Biochemist: The site on this DUF4157 domain-containing protein from Actinomycetota is rich in leucines and aromatic rings, with arginines and histidines among them. How does a small binder cover so much greasy surface while satisfying the polar groups?

The target sequence is MGAGLRGRDRVRQVVNVLTLATPLGLLLARLGHARLHPGPHGTIVAAGYRSRFPAPRAPALTIGDVILLRLDDAALATRPQLLAHEARHSVQWAWLLGVAGFPLAYGLATLWSLATVRDTALGNVFERRAGLVAGGYLAPEPDGR

The starting design, a 63-residue minibinder, is MPPFEDPEDVIDFFIHMVVLSVLYLAYVKGGVSLEEIEKAYYDFENNPDGLEDFLDFLRRHFQ

Structural biologist: We can judge each variant against the reference, meaning the best design so far. All structures and effects on binding here are computed, not measured. The starting design has no reliable pose on the target.

Biochemist: Rate Phe13Trp + Phe44Tyr in the binder as positive, negative or null for affinity.

Structural biologist: Negative, the prediction says. These enlarge an aromatic ring in the first helix and add a hydroxyl in the second. Neither design docks convincingly, so I cannot tie the loss to a contact.

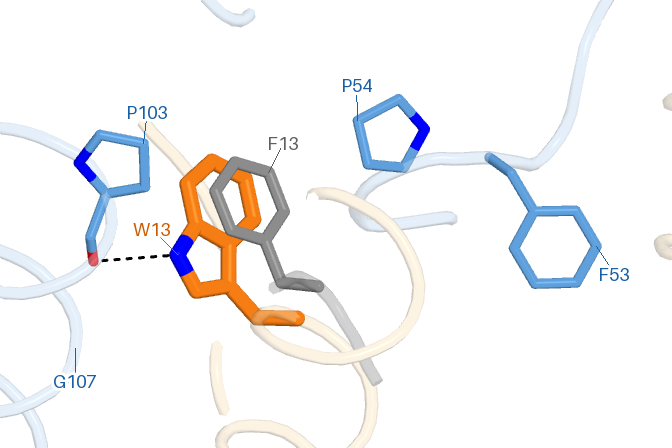
Phe13Trp near target Phe53, Pro54 and Pro103, with the old side chain gray, the new one orange and target residues blue. In every panel, a dashed line is a polar contact in that particular model; the text goes by what most predictions agree on, which may be fewer bonds.

Biochemist: Which direction does binding move with Asp9Glu + His16Asp?

Structural biologist: Downward, as modelled. The first helix gets one longer acid and one new negative charge, but their partners are unknown while the pose stays uncertain.

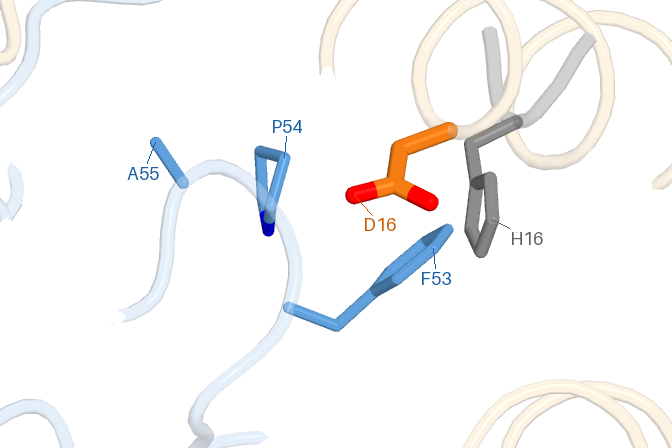
His16Asp near target Phe53, Pro54 and Ala55.

Biochemist: Is it true, as my colleague thinks, that His16Glu + Phe44Tyr binds more poorly than the reference?

Structural biologist: Yes, it is predicted to. This longer acid at binder position 16 also comes without a dependable pose, and its effect cannot be separated from the tyrosine's.

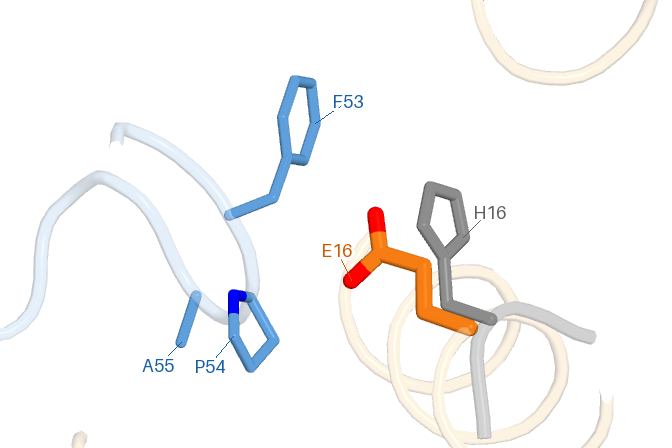
His16Glu near target Phe53, Pro54 and Ala55.

Biochemist: If the reference acquires Met1Lys + Phe13Glu + Met17Phe, where does binding go?

Structural biologist: Downward, by prediction. Charges replace hydrophobic side chains at the N-terminus and in the first helix, where a new ring also appears. That may suit a greasy site poorly, but no trustworthy pose supports the idea.

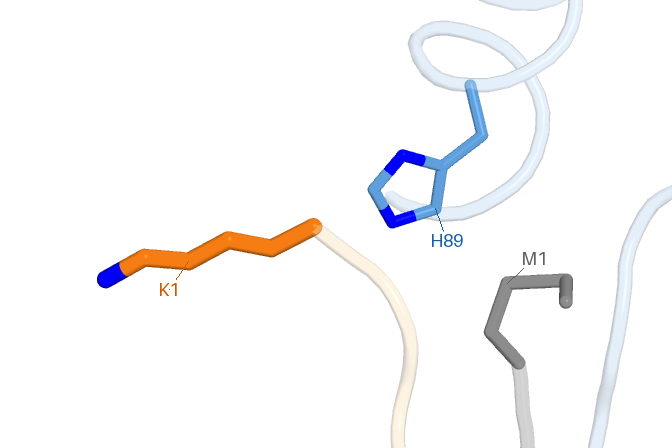
Met1Lys near target His89, with the old binder laid onto the new pose.

Biochemist: Briefly: Pro3Gln + Phe4Val + His16Ile + Glu38Phe and binding?

Structural biologist: They impair it, in the model. The N-terminal loop loses a rigid proline and an aromatic ring, and two helices become greasier. The placement remains unresolved.

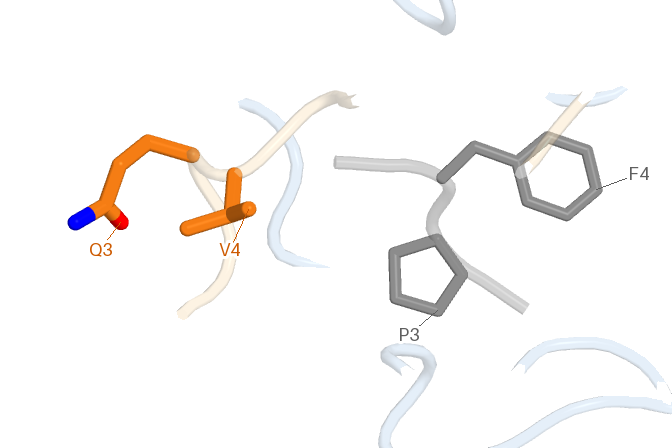
Phe4Val and Pro3Gln, with the old binder laid onto the new pose and no target residue close enough to draw.

Biochemist: How do you rate Glu5Lys + Met17Phe + Glu38Lys for affinity?

Structural biologist: Negative, as computed. Charges reverse in the loop and second helix, and a stiff ring replaces a flexible methionine. The target's arginines might repel lysines, though without a settled pose that is conjecture.

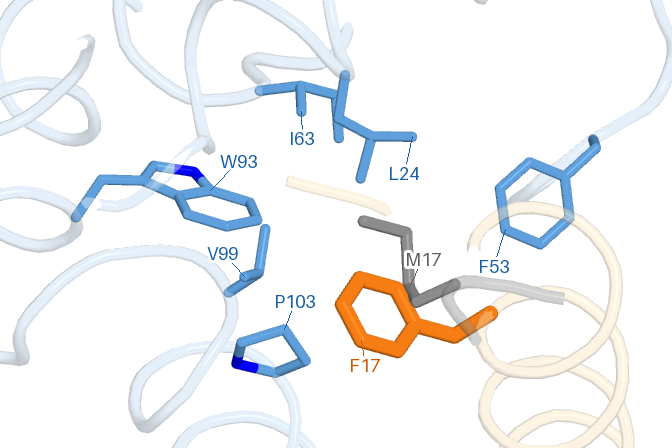
Met17Phe near target Phe53, Trp93 and Pro103.

Biochemist: Which way does binding move with Met1Phe + Phe4Leu + Phe13Leu + Leu34Val?

Structural biologist: The prediction is downward. These swaps reshape hydrophobic side chains in the loop and the first two helices, and still no clear binding mode emerges.

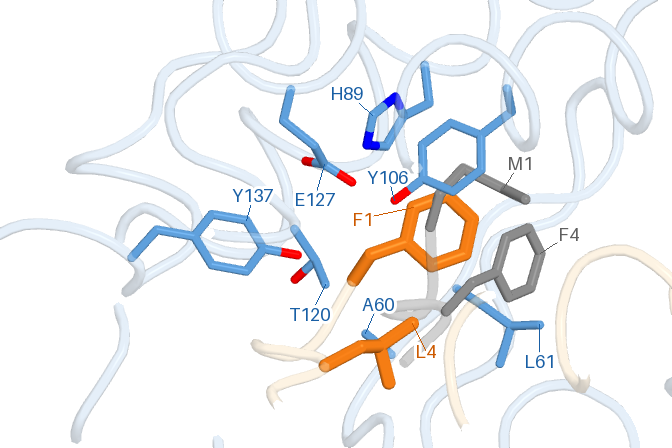
Met1Phe and Phe4Leu near target Leu61, His89, Tyr106 and Thr120.

Biochemist: My colleague expects Leu34Pro + Tyr41Leu to bind more poorly. Does it?

Structural biologist: Yes, according to the model. The second helix gains a proline near its start and loses an aromatic ring further along. The docking is too uncertain to say why that costs.

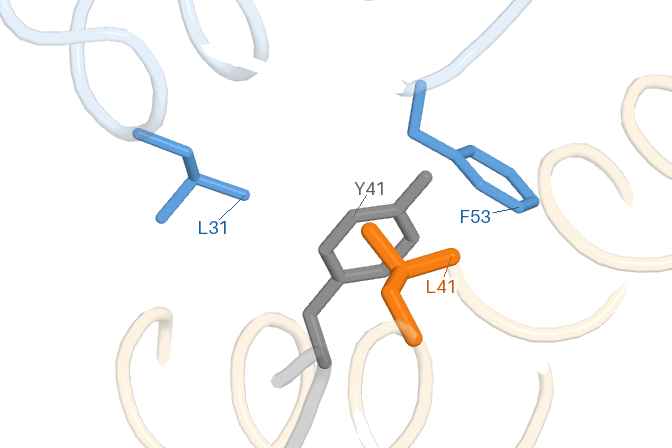
Tyr41Leu near target Leu31 and Phe53.

Biochemist: Suppose the reference acquires Leu34Tyr + Ile37Gly. Where does binding go?

Structural biologist: Downward, computationally. Glycine removes a hydrophobic side chain and could loosen the second helix, but there is no reliable interface to inspect.

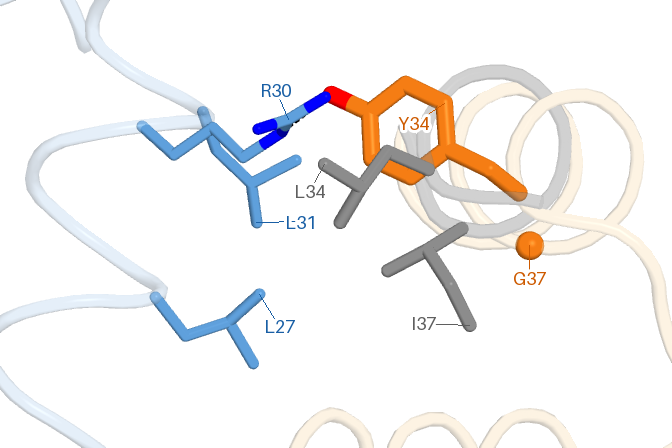
Leu34Tyr and Ile37Gly near target Leu27, Arg30 and Leu31.

Biochemist: Briefly: Pro2Met + Glu38Met?

Structural biologist: Predicted to impair binding. Flexible, greasy side chains replace a loop proline and a second-helix acid, again without a credible pose. The starting design remains the reference.

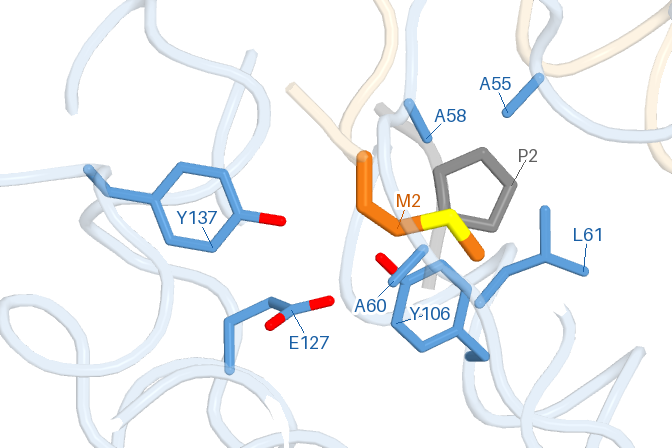
Pro2Met near target Ala55, Leu61, Tyr106 and Tyr137.

Biochemist: Rate Tyr27Glu + Leu34Pro for affinity.

Structural biologist: Strongly positive in the prediction, and this becomes the reference. A confident pose appears, with binder Glu27, late in the first helix, forming a salt bridge to target Arg30. Binder Pro34 only grazes that arginine. The charge pair plausibly helps fix the binder's position on a greasy surface. The proline has already appeared in a losing variant, but neither mutation is tested alone, so they share the credit.

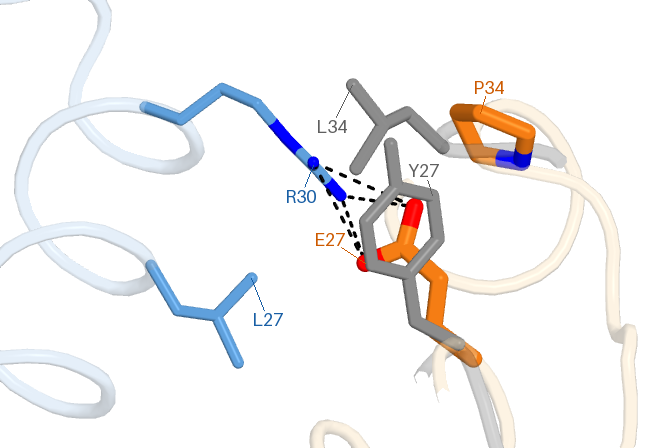
Leu34Pro and Tyr27Glu near target Leu27 and Arg30.

Biochemist: Which direction does binding move with Phe14Trp + Glu27Met + Glu38Arg + Glu45Arg?

Structural biologist: Sharply downward, as modelled, and the pose is no longer reliable. In the reference, binder Glu27 pairs with target Arg30, while binder Glu38 packs against target Leu31 and hydrogen-bonds to His33. Binder Glu45 brushes target Arg52 and Phe53, and binder Phe14 has no steady partner. Removing three acids and putting arginines near basic target residues is a plausible cause, though the larger tryptophan could contribute.

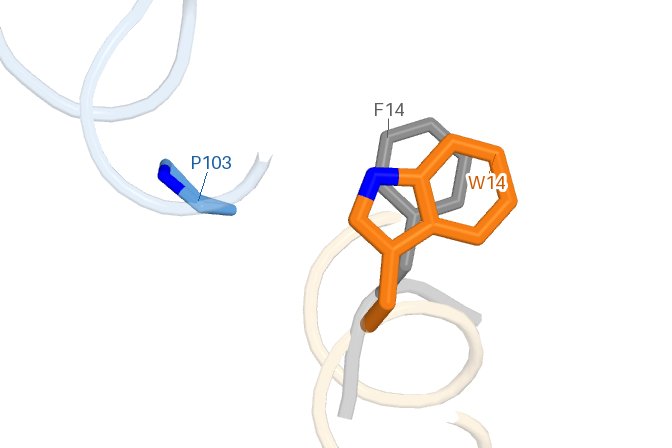
Phe14Trp near target Pro103, with the variant laid onto the earlier design's pose.

Biochemist: Is my colleague justified in expecting weaker binding from Pro2Ala + His16Phe + Tyr42Asp + Phe44Tyr?

Structural biologist: No, it is predicted to bind more strongly, and it becomes the reference. Binder Pro2 lies against target Pro54, Ala55 and Leu61. Alanine instead meets Ala55 and Ala58, and its backbone hydrogen-bonds to target Tyr106, using an amide hydrogen that proline lacks, perhaps. Binder Phe16 extends the histidine's contact with target Phe53 to Leu28 and Pro54. Binder Tyr44 newly reaches Phe53, while position 42 has no steady contact either way.

Elsewhere, binder Tyr41 and Glu45 gain hydrogen bonds to target Ser51, although binder Phe13 and Met17 lose some packing. The benefit may be spread across this rearrangement.

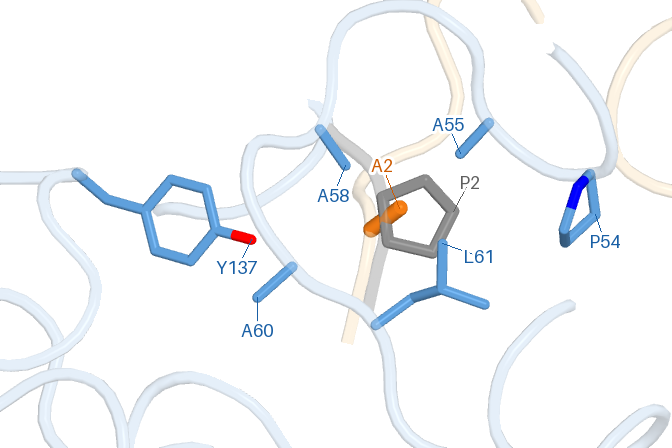
Pro2Ala near target Pro54, Ala55, Ala58 and Leu61.

Biochemist: If the reference acquires Pro3Gly + Phe16Asp + Ser21Leu, where does binding go?

Structural biologist: Upward, by prediction, so all three carry forward. The mutated residues explain little. Binder Gly3 trades proline's packing against target Tyr137 for glancing contacts. Binder Asp16 keeps target Phe53 and Pro54 but loses Leu28, and binder Leu21 just skims target Leu20 and Leu24, where serine skims only Leu24.

A more flexible loop might let the binder settle differently: its Ala2 now packs against target Tyr106, and its Tyr41 hydrogen-bonds to the backbone of target Phe53, though other packing is lost. Evidently position 16 need not be aromatic.

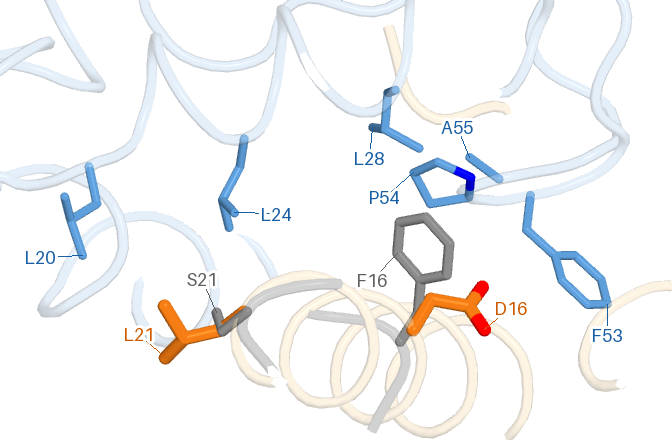
Phe16Asp and Ser21Leu near target Leu20, Leu24, Phe53 and Pro54.

Biochemist: Briefly: Leu20Met + Glu45Arg?

Structural biologist: They impair predicted binding severely. In the first helix, methionine broadens leucine's contact with target Leu28 to include Leu24, Leu27 and Phe53. In the second, Arg45 keeps Phe53 but loses the glutamate's hydrogen bonds to target Ser51 and Arg52. Binder Tyr41 also loses its bond to the Phe53 backbone. I suspect that extra packing cannot repay the damage to this polar network. Both variants carrying Glu45Arg fare much worse, although neither isolates it.

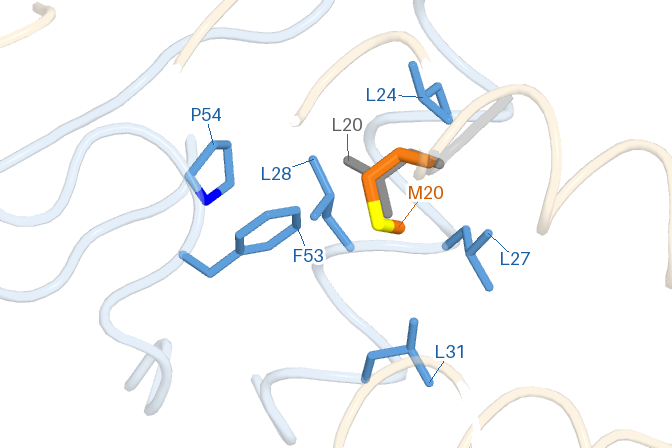
Leu20Met near target Leu24, Leu27, Leu28 and Phe53.

Biochemist: Rate Phe13Trp + Tyr41Leu for affinity.

Structural biologist: Positive, as computed, making this the reference. Binder Phe13 rests on target Pro54 and Pro103. Tryptophan reaches Leu61, Pro103 and Tyr106, and its ring NH can supply the new hydrogen bond to the Pro103 backbone, which phenylalanine cannot. Binder Leu41 gives up tyrosine's hydrogen bonds to target Ser51 and Phe53, but keeps Leu31 and packs against Phe53.

Both mutations appear in earlier losing variants, with other partners and no stable pose. Their value may depend on the binder already being seated.

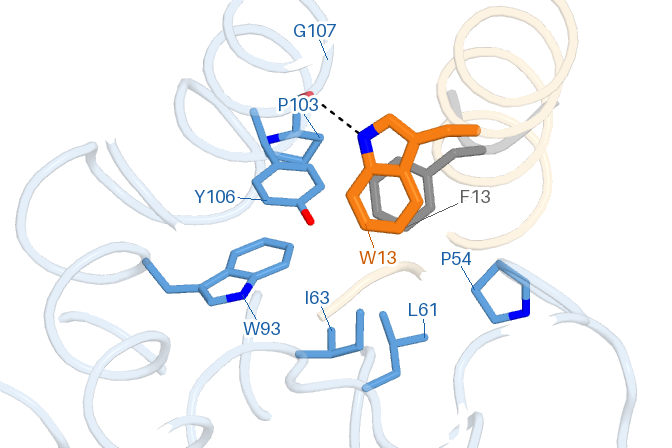
Phe13Trp near target Leu61, Pro103 and Tyr106.

Biochemist: Which direction does binding move with Gly30Lys + Arg60Lys?

Structural biologist: Upward in the model, and both are kept. Neither binder position, in the first and third helices, touches the target steadily before or after. Binder Glu45 gains packing against target Phe53, but the contacts do not really explain the improvement. Replacing glycine might steady the first helix.

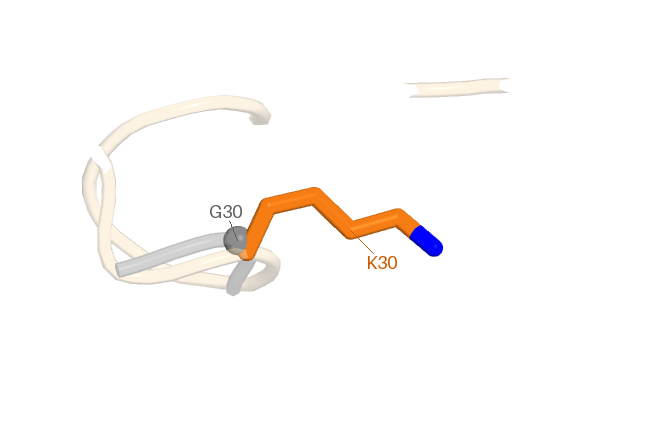
Gly30Lys, with no target residue close enough to draw.

Biochemist: My colleague thinks Phe4Glu + Glu38Phe binds more poorly. Is that true?

Structural biologist: Yes, far more poorly by prediction, and the pose becomes uncertain. In the reference, binder Phe4 nestles against target Tyr106, Thr110 and Thr120, with a backbone hydrogen bond to Thr120. A carboxylate would probably be costly to bury there. At binder position 38, phenylalanine cannot reproduce the glutamate's hydrogen bond to target His33. Either mismatch, or both, could be responsible.

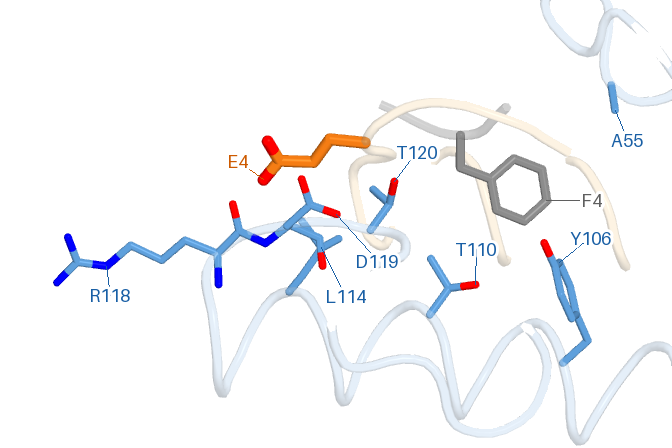
Phe4Glu near target Tyr106, Thr110 and Thr120, with the variant laid onto the earlier design's pose.

Biochemist: Suppose the reference acquires Leu21Ala + Glu27Asp. Where does binding go?

Structural biologist: Steeply downward, the model says. Yet binder Asp27 retains the salt bridge to target Arg30. Binder Ala21 loses only light touches on target Leu20 and Val99, and distant binder Met1 loses its packing against target Tyr106. That hardly explains so large a drop. The shorter acid may pull the helix out of position, or the leucine may matter more than its contacts suggest.

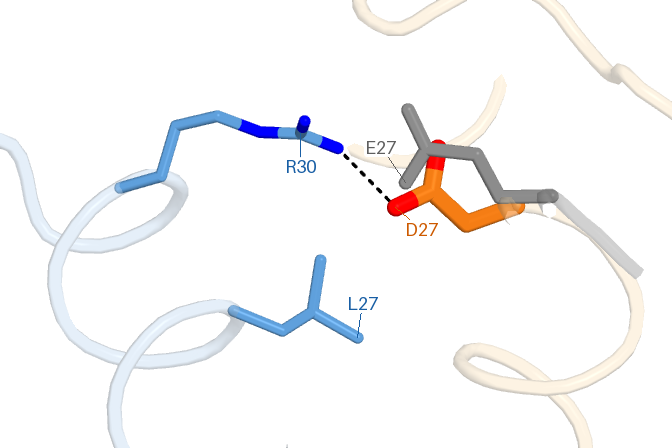
Glu27Asp near target Leu27 and Arg30.

Biochemist: Which design comes out best overall?

Structural biologist: The reference that acquires Gly30Lys + Arg60Lys. It has a confident modelled interface and is predicted to bind far better than the start.

Its sequence is MAGFEDPEDVIDWFIDMVVLLVLYLAEVKKGVSPEEIEKALDDYENNPDGLEDFLDFLRKHFQ

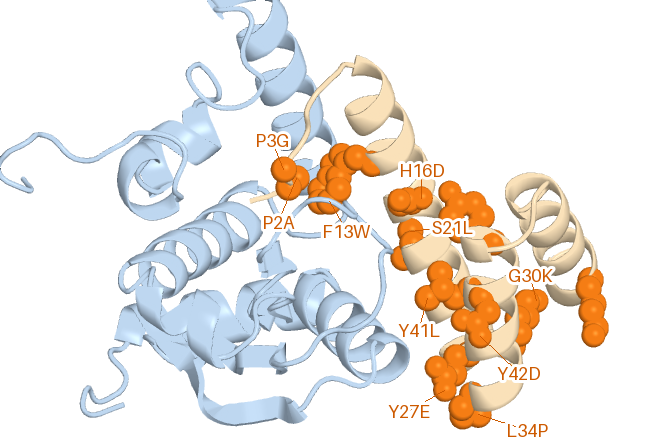
The whole final complex, with the target pale blue, the binder pale orange and side chains that differ from the start as orange spheres.

Biochemist: What does this target want from a binder?

Structural biologist: The predictions favor a hydrophobic face held in place by polar contacts. In the binder's N-terminal loop, Met1 packs among target Leu61, His89 and Phe102, Ala2 offers its backbone to target Tyr106, and aromatic Phe4 covers Tyr106 and Thr110.

Along the binder's first helix, they favor tryptophan at 13, which both packs and hydrogen-bonds at target Pro103. Nonpolar Val10, Phe14 and Met17 cover the same target helix, while binder Leu20 and Tyr24 meet the region around target Leu24. Binder Leu41 and Tyr44 close against target Phe53 from the second helix.

The favored polar partners are acids: binder Glu27 for target Arg30, Glu38 for His33, Glu45 for Ser51 and the Phe53 backbone, and Glu5 and Asp9 for Arg57.

The predictions disfavor variants that make binder positions 38 or 45 basic, make 27 or 38 hydrophobic, put a charge at 4, or shorten 21 and 27 together. Since every mutation comes in company, those warnings apply most firmly to the combinations tried.